Target, the toxin CcdB from Sphingomonas: MAQFDVYRVPSTGGLAVDVQSDLLNHLRTRLVIPLLEGTDSDWPMPRLAPKVEVDGKLFTLATPFMIGVPLAELGGVAGSLSGQGYEIMAAVDVLLTGI

Starting design, an 87-residue minibinder: SKIEASVKEEREKLAEAEKLVAGTDSEELKELLGMLRPIFKAFKKLADKALAMKDKRKKDFAKFFLSNQHNTFLAWYNLIKAKVAAQ

A model of the two together, with the target as the first chain:
């Protein structure tokens, strides 16, 4: 369990990226953002909803859908987005501050 | 069901927002509407999946995601309504 790990979410059949600090790994929930497949669902505001890549496949970071999820509802790790960590946290900042 | 009612509500509110924004020349409102459309599409896709689920535990937790996404839709819709009213 590390910040920017990508989890499978069994209840949705999709992926979500963990954006919670590693300093808070003792909590029973993780703050995650769903990753939406398909460029047909192009989201405007690319700073808020950037594209991210997991195993060569593009996803939309659906930052407005950020949600706390109990650890029991997270599946296996499908990858890591630590290489895009700055861009992801910038998107979170847009959500929180408007800029 | 509550899921079906929410789909109907979102579809109706999106149609209303489309009409309201079409009556303006505001690029800001067009951009906000551009967010509302994919938010509805994502909600509808998960709603359809959840309605087809047979596993009660998975379905109940999918409803948790759906509730969050529905509240997000309403927040963006309400923002559009407020900005149209301020025109």
């Amino acid at each position: 369990m590390a910040q920017f790990d990508v989890y499978r979410v069994p209840s949705t059949g999709g992926l979500a990226v963990d954006v919670q600090s590693d300093l808070l790994n003792h909590l029973r929930t993780r703050l995650v953002i769903p990753l939406l497949e398909g460029t047909d669902s192009d989201w405007p505001m690319p700073r808020l909803a950037p594209k991210v890549e997991v195993d060569g496949k593009l996803f939309t970071l659906a930052t407005p859908f950020m949600i706390g999820v109990p650890l029991a509802e997270l599946g296996g790790v499908a990858g890591s987005l630590s290489g895009q960590g700055y861009e992801i946290m910038a998107a979170v900042d847009v959500l929180l501050t408007g800029i | 069901s509550k899921i079906e009612a929410s789909v109907k509500e979102e579809r109706e509110k999106l149609a209303e927002a489309e009409k309201l924004v079409a009556g303006t020349d505001s690029e800001e409102l067009k951009e906000l509407l551009g967010m509302l459309r994919p938010i509805f599409k994502a909600f509808k896709k998960l709603a359809d999946k959840a309605l087809a689920m047979k596993d009660k535990r998975k379905k109940d937790f999918a409803k948790f995601f759906l509730s969050n996404q529905h509240n997000t839709f309403l927040a963006w819709y309400n923002l559009i309504k407020a900005k149209v009213a301020a025109q």

The binder's second and third helices lay across a site built largely from loops. On the target, W43, P44, M45, L48, P64 and F65 formed a mostly nonpolar patch, with D40 nearby. The site continued over the strand residues V9, I67, V69 and P70 to the P10–T12 loop and E73. All structures here were modeled, so every binding effect is a prediction rather than a measurement. Substitutions always refer to the binder.

### Step 1: K41R + N68F

Binder K41 only grazed target D40, while N68 hydrogen-bonded to the backbone of target F65 and rested against I67. The predicted effect of K41R + N68F on binding was unfavorable. The variant could not be placed reliably on the target. Phenylalanine cannot replace asparagine's side-chain hydrogen bond, which may explain the loss, although K41R could have contributed.

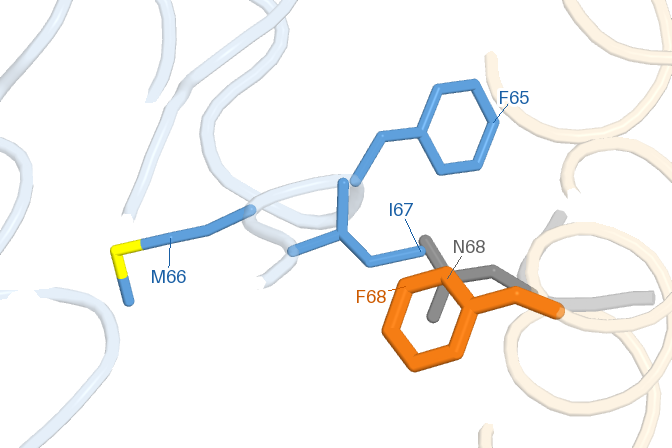
N68F near target F65, M66 and I67, with the old side chain gray, the new one orange and target residues blue. The close-ups each come from a single predicted structure, whose polar contacts are dashed; the description keeps to bonds found in a majority of the models.

### Step 2: G34Y

Binder G34, in helix 2, made only glancing contact with target P44. G34Y had essentially no effect on predicted binding. Tyrosine hardly reached P44 either, so its ring apparently found little to engage. I would expect such a position to be permissive, and the starting design remained the reference.

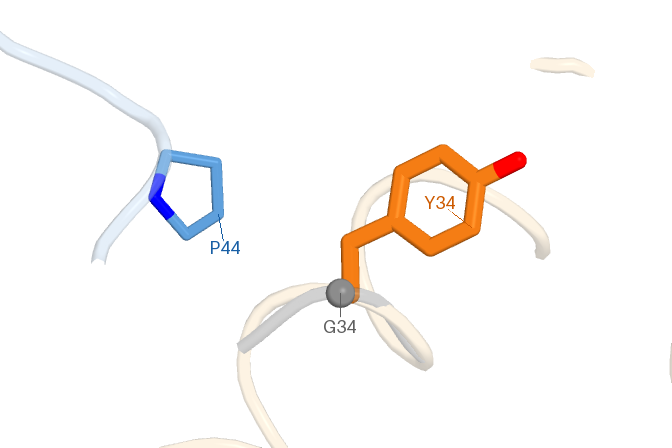
G34Y beside target P44.

### Step 3: P38A + F64V

Binder P38 sat against target W43, and F64, in helix 3, against target I67. Introducing P38A + F64V gave a predicted improvement in binding, and both were carried forward. A38 kept the W43 contact, V64 only brushed I67, and binder K58 now reached target P10 and S11. Replacing a proline may have regularized helix 2, or the smaller valine may have let helix 3 settle differently; the two were not tested separately.

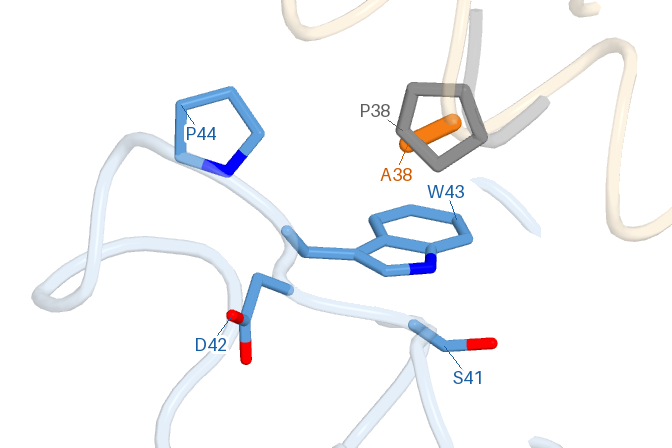
P38A with target S41, D42, W43 and P44.

### Step 4: A42R + M53F

Binder A42 touched target F65, and the loop residue M53 skimmed target S11. In the computational screen, A42R + M53F was predicted to weaken binding sharply. No dependable complex emerged. A long, charged arginine seems a poor match for a spot where a methyl group met an aromatic ring, though M53F may share the blame.

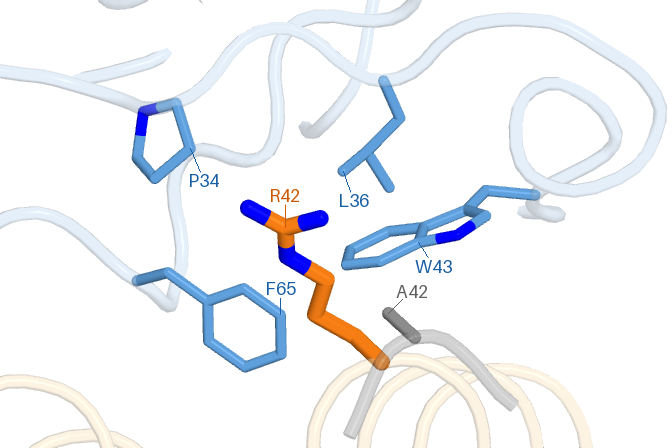
A42R with target P34, L36, W43 and F65.

### Step 5: A38W

Binder A38 lay against target W43. The sequence containing A38W was predicted to bind much more loosely than the best design so far. Its position on the target became uncertain. As the only change, tryptophan was responsible, probably because a space that accommodated proline or alanine had no room for an indole.

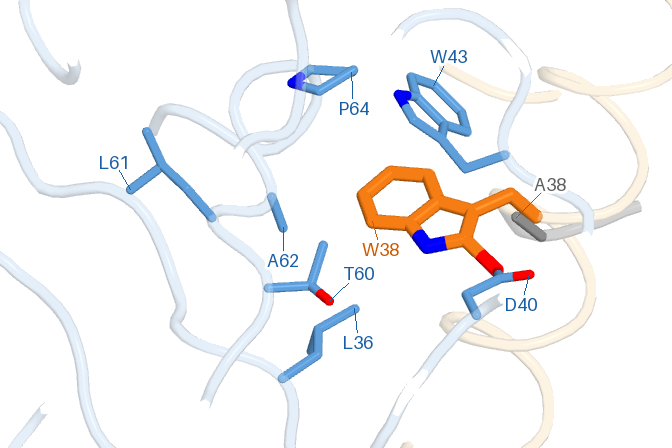
A38W with target L36, D40, W43 and P64 among the surrounding residues.

### Step 6: E31W + Q69K

Binder E31 leaned on target M45, and Q69 on target F65. With the best design so far as the baseline, E31W + Q69K greatly lowered predicted affinity. There was no trustworthy binding geometry to inspect. Both original residues were polar yet touched nonpolar side chains, and either added bulk at 31 or added charge at 69 could have spoiled that fit.

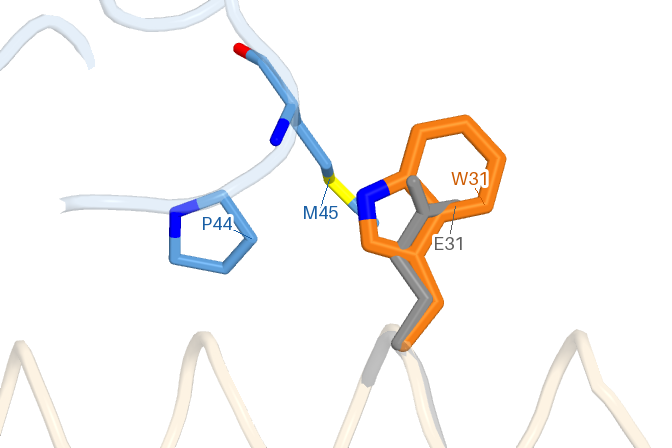
E31W near target P44 and M45, with the variant laid onto the earlier design's pose.

### Step 7: L46F + R57M

Binder L46 contacted target T12, and R57 formed a salt bridge with target E73. The computed effect of L46F + R57M was unfavorable. F46 still met T12, M57 had no persistent partner, and binder K58 lost target P10. The larger ring may have disturbed the fit along that loop, but this pair could not distinguish that from the loss of the salt bridge.

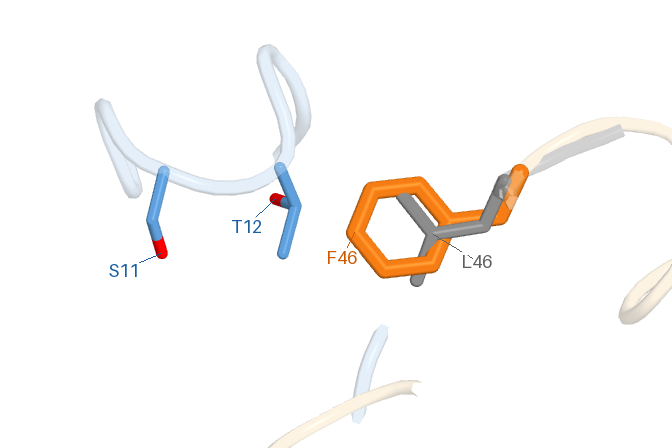
L46F beside target S11 and T12.

### Step 8: R57K + N68H

Binder R57 paired with target E73, while N68 bonded to the target F65 backbone and touched I67. R57K + N68H weakened predicted binding severely. The modeling did not settle on a credible arrangement. Since lysine preserves the charge, histidine is the likelier culprit: as in step 1, a ring replaced a compact amide, perhaps upsetting its hydrogen-bond geometry.

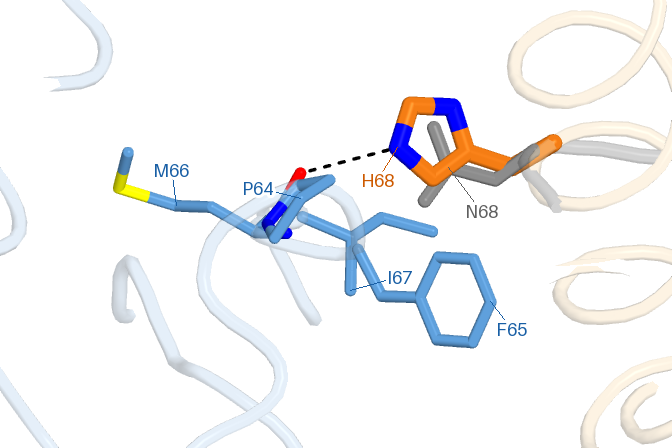
N68H with target P64, F65, M66 and I67.

### Step 9: E31L + A42M

Binder E31 rested on target M45, and A42 on target F65. Introducing E31L + A42M brought a steep decline in predicted binding. The variant had no well-defined placement. Offering greasier side chains to nonpolar partners was evidently not enough. Crowding at 42 would also fit step 4, but position 31 had likewise changed in an earlier unfavorable pair.

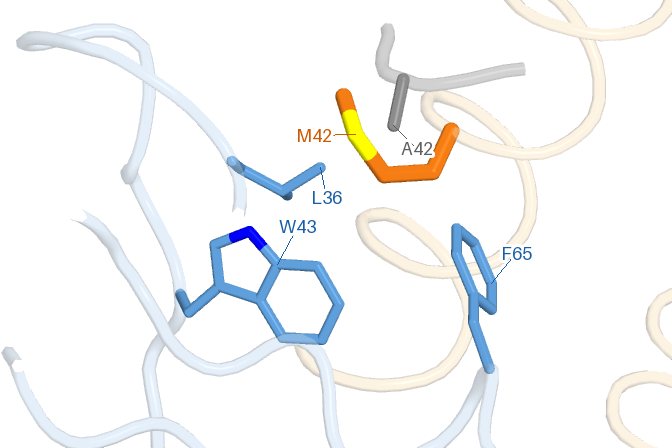
A42M with target L36, W43 and F65.

### Step 10: A42V

Here binder A42, next to target F65, was changed alone. The screen predicted that A42V would weaken binding. Valine reached target L36 and W43 as well as F65, and binder K41 and K45 picked up target T39 and D40, respectively. However, binder K58 lost target P10 and S11. Extra bulk at 42 may have tilted the binder, trading contacts at one end for contacts at the other.

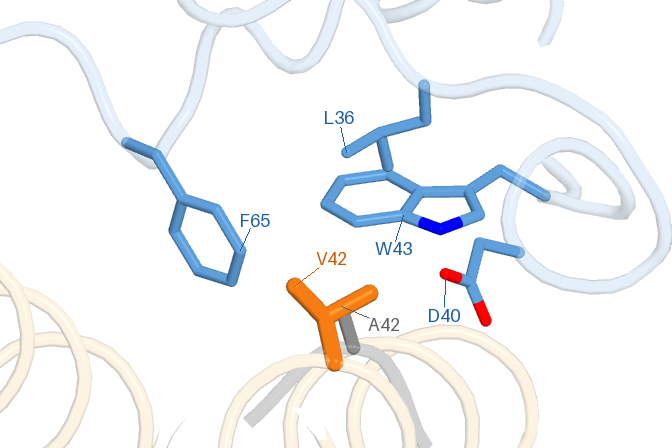
A42V with target L36, D40, W43 and F65.

### Step 11: F65I

The binder's own F65, in helix 3, spanned target V9, T12, I67 and V69. The sequence containing F65I was predicted to bind far more tightly and became the best design so far. Isoleucine retained only T12, while binder K58 gained a backbone hydrogen bond to target S11. The phenyl ring may have been propping the helix away from that loop, in which case a smaller side chain allowed a better overall fit despite touching less.

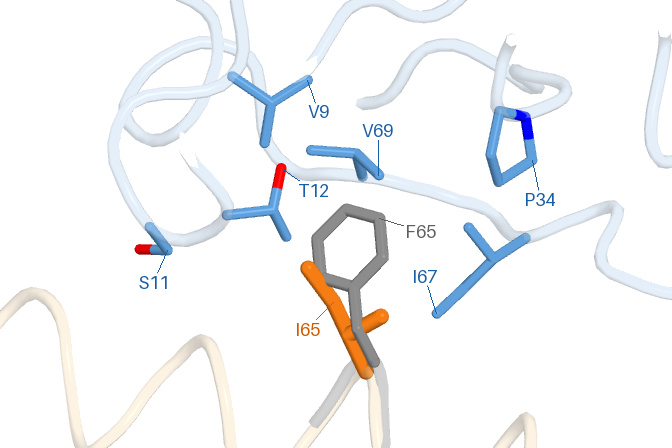
F65I with target V9, S11, T12, I67 and V69 among its neighbors.

### Step 12: M35A + K41R

Binder M35 covered target W43, P44 and M45. By now, binder K41 made a salt bridge and a backbone hydrogen bond with target D40. Against the best design so far, M35A + K41R lowered predicted affinity substantially. A35 only grazed P44 and M45, and R41 bonded to the target D42 backbone instead. Binder W76 gained target P64, but N68 lost its hydrogen bond. Uncovering the nonpolar patch probably hurt, as may have losing the D40 pairing.

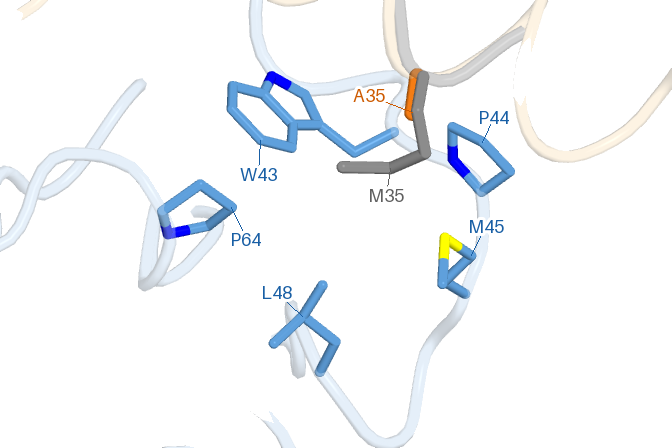
M35A with target W43, P44, M45, L48 and P64.

### Step 13: M53Y + F61R

Binder M53 lightly touched target S11, whereas F61 lay across target S11, V69, P70 and E73. The predicted effect of M53Y + F61R was roughly null, and neither was kept. Y53 hydrogen-bonded to the S11 backbone and R61 formed a salt bridge with E73, while binder K58 lost its P10 contact and S11 hydrogen bond. The new polar interactions may have just offset what was given up.

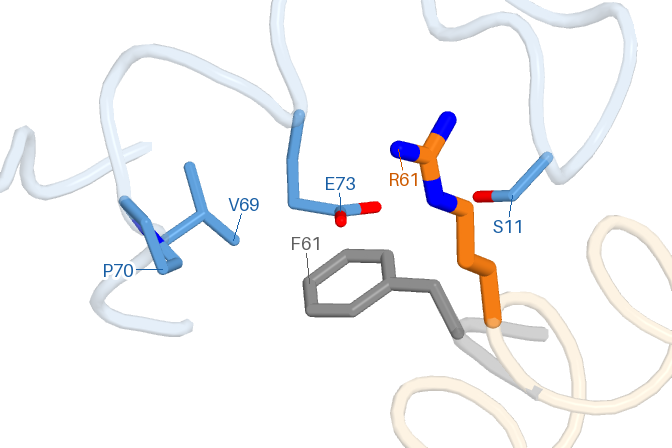
F61R with target S11, V69, P70 and E73.

### Step 14: I39M + W76F

Binder I39 touched target W43 and F65, and W76 had been lying against target M45 and L48. I39M + W76F improved predicted binding, so both joined the best design so far. M39 kept its partners and added target P64, which F76 also contacted in place of M45 and L48. Binder A42 no longer touched target F65. A flexible methionine and a smaller ring may have fitted better around P64, though neither can be credited alone.

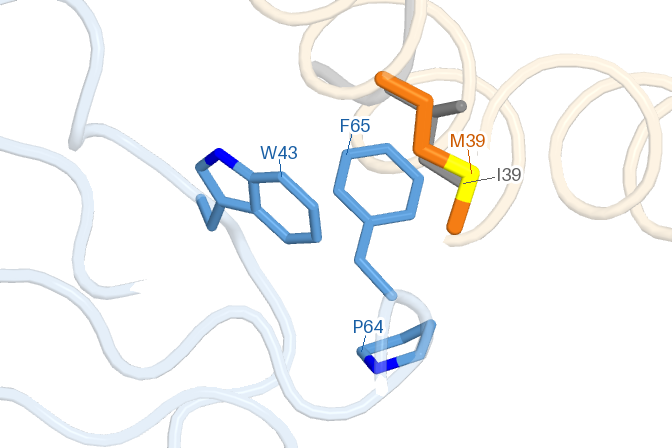
I39M with target W43, P64 and F65.

### Step 15: R57M

Binder R57 still formed its salt bridge with target E73. Introducing R57M alone produced no real shift in predicted binding, and arginine stayed. Methionine gave up the bridge and merely brushed target S11. That ion pair apparently contributed little, as is common where water competes. This points toward L46F in step 7 and N68H in step 8, although those were made in an earlier background.

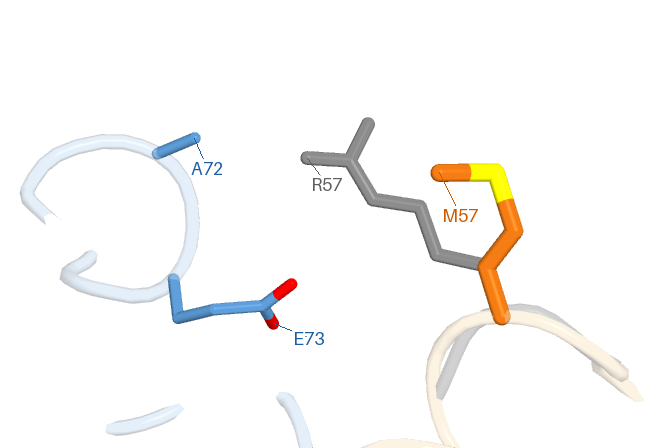
R57M near target A72 and E73.

### Step 16: F61A + F76Y

Binder F61 covered target S11, V69, P70 and E73, and F76 met target P64. In the screen, F61A + F76Y was predicted to weaken binding greatly. Y76 kept P64, but A61 made only faint contact with S11 and E73, and binder K58 lost its hold on target P10 and S11. Removing the large side chain at 61 was the likelier cause, although tyrosine's hydroxyl was not tested alone.

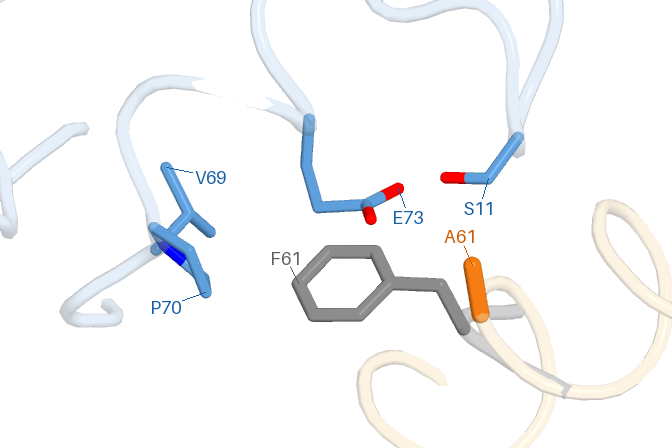
F61A with target S11, V69, P70 and E73.

### Step 17: R57L + A62R

Binder R57 paired with target E73, and A62 was just within reach of target S11. The sequence containing R57L + A62R was predicted to bind more loosely. L57 found no lasting partner. R62 hydrogen-bonded to the S11 backbone, but binder K58 lost its own bond to S11 and F61 lost contact with it. Given step 15, arginine crowding that loop seems a better explanation than the missing salt bridge.

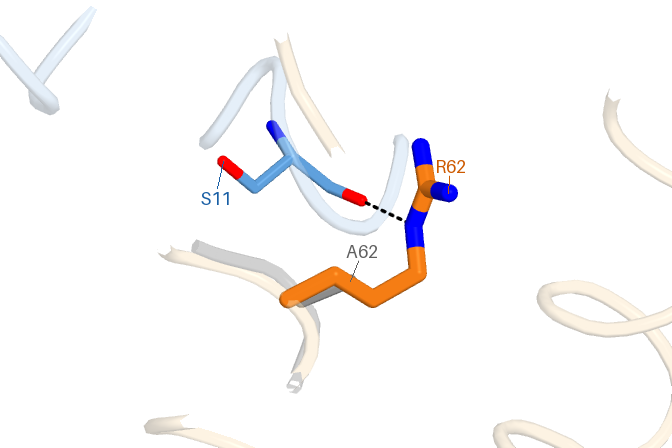
A62R beside target S11.

### Step 18: K45R + F61W

Binder K45 formed a salt bridge with target D40, and F61 sat over target S11, V69, P70 and E73. Relative to the best design so far, K45R + F61W lowered predicted affinity. R45 kept the bridge and added a hydrogen bond to target T39, while W61 retained phenylalanine's partners. Binder K58's hydrogen bond to S11 disappeared, perhaps because the larger ring shifted the helix. Otherwise the contacts offered little explanation.

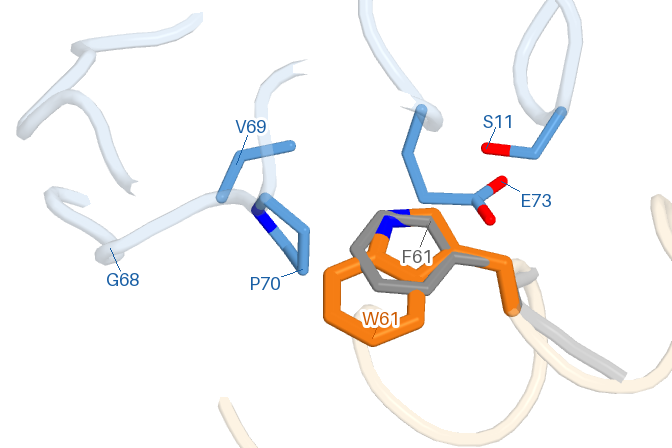
F61W with target S11, G68, V69, P70 and E73.

### Step 19: F61N + V64L

Binder F61 bridged target S11, V69, P70 and E73, while V64 skimmed target I67. The predicted effect of F61N + V64L was strongly unfavorable. N61 hydrogen-bonded to E73 but left the other partners behind, and L64 made no consistent contact. Binder K58 lost target P10 and its S11 hydrogen bond, and N68 lost its bond to target F65. As with alanine, a short side chain at 61 probably left too much uncovered, though V64L may have contributed.

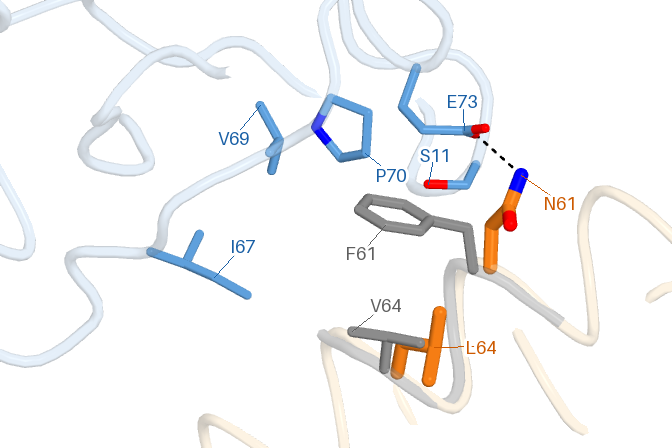
F61N + V64L with target S11, I67, V69, P70 and E73.

### What the predictions favor

The best design overall came from step 14 and carried P38A + I39M + F64V + F65I + W76F. It was predicted to bind far better than the start, with a confidently modeled interface.

Final design: SKIEASVKEEREKLAEAEKLVAGTDSEELKELLGMLRAMFKAFKKLADKALAMKDKRKKDFAKVILSNQHNTFLAFYNLIKAKVAAQ

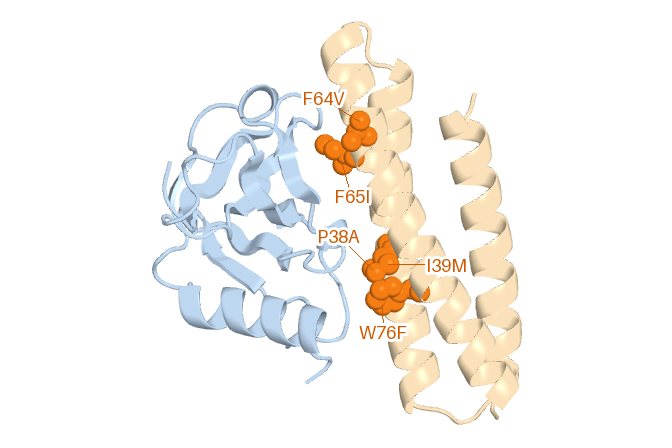
The final complex, with the target pale blue, the binder pale orange and side chains that differ from the start as orange spheres.

Over the target's W43–M45 loop, P64 and F65, the predictions favor flexible nonpolar coverage from binder M35 and M39, alongside F76. Binder positions 38 and 42 did best as alanine. E31 and Q69 are worth retaining, although they were changed only in pairs. The compact amide of N68 appears well suited to the target F65 backbone.

Toward target V69 and P70, the predictions favor phenylalanine at binder 61, with valine at 64 and isoleucine at 65. That combination let binder K58 engage the target's P10–T12 loop, where L46 and K49 also made contact. K58's backbone hydrogen bond to S11 appeared with the largest gain and vanished in several weaker predictions, though also in a neutral one. Binder K45 and R57 complemented target D40 and E73, but the R57 salt bridge was dispensable.

The changes to avoid are bulk at binder 38 or 42 and, less certainly, rings at 46 or 68, short side chains at 35 or 61, and arginine at 62. On this target, extra contacts from one side chain did not reliably improve predicted binding, so check what each substitution does to the rest of the interface.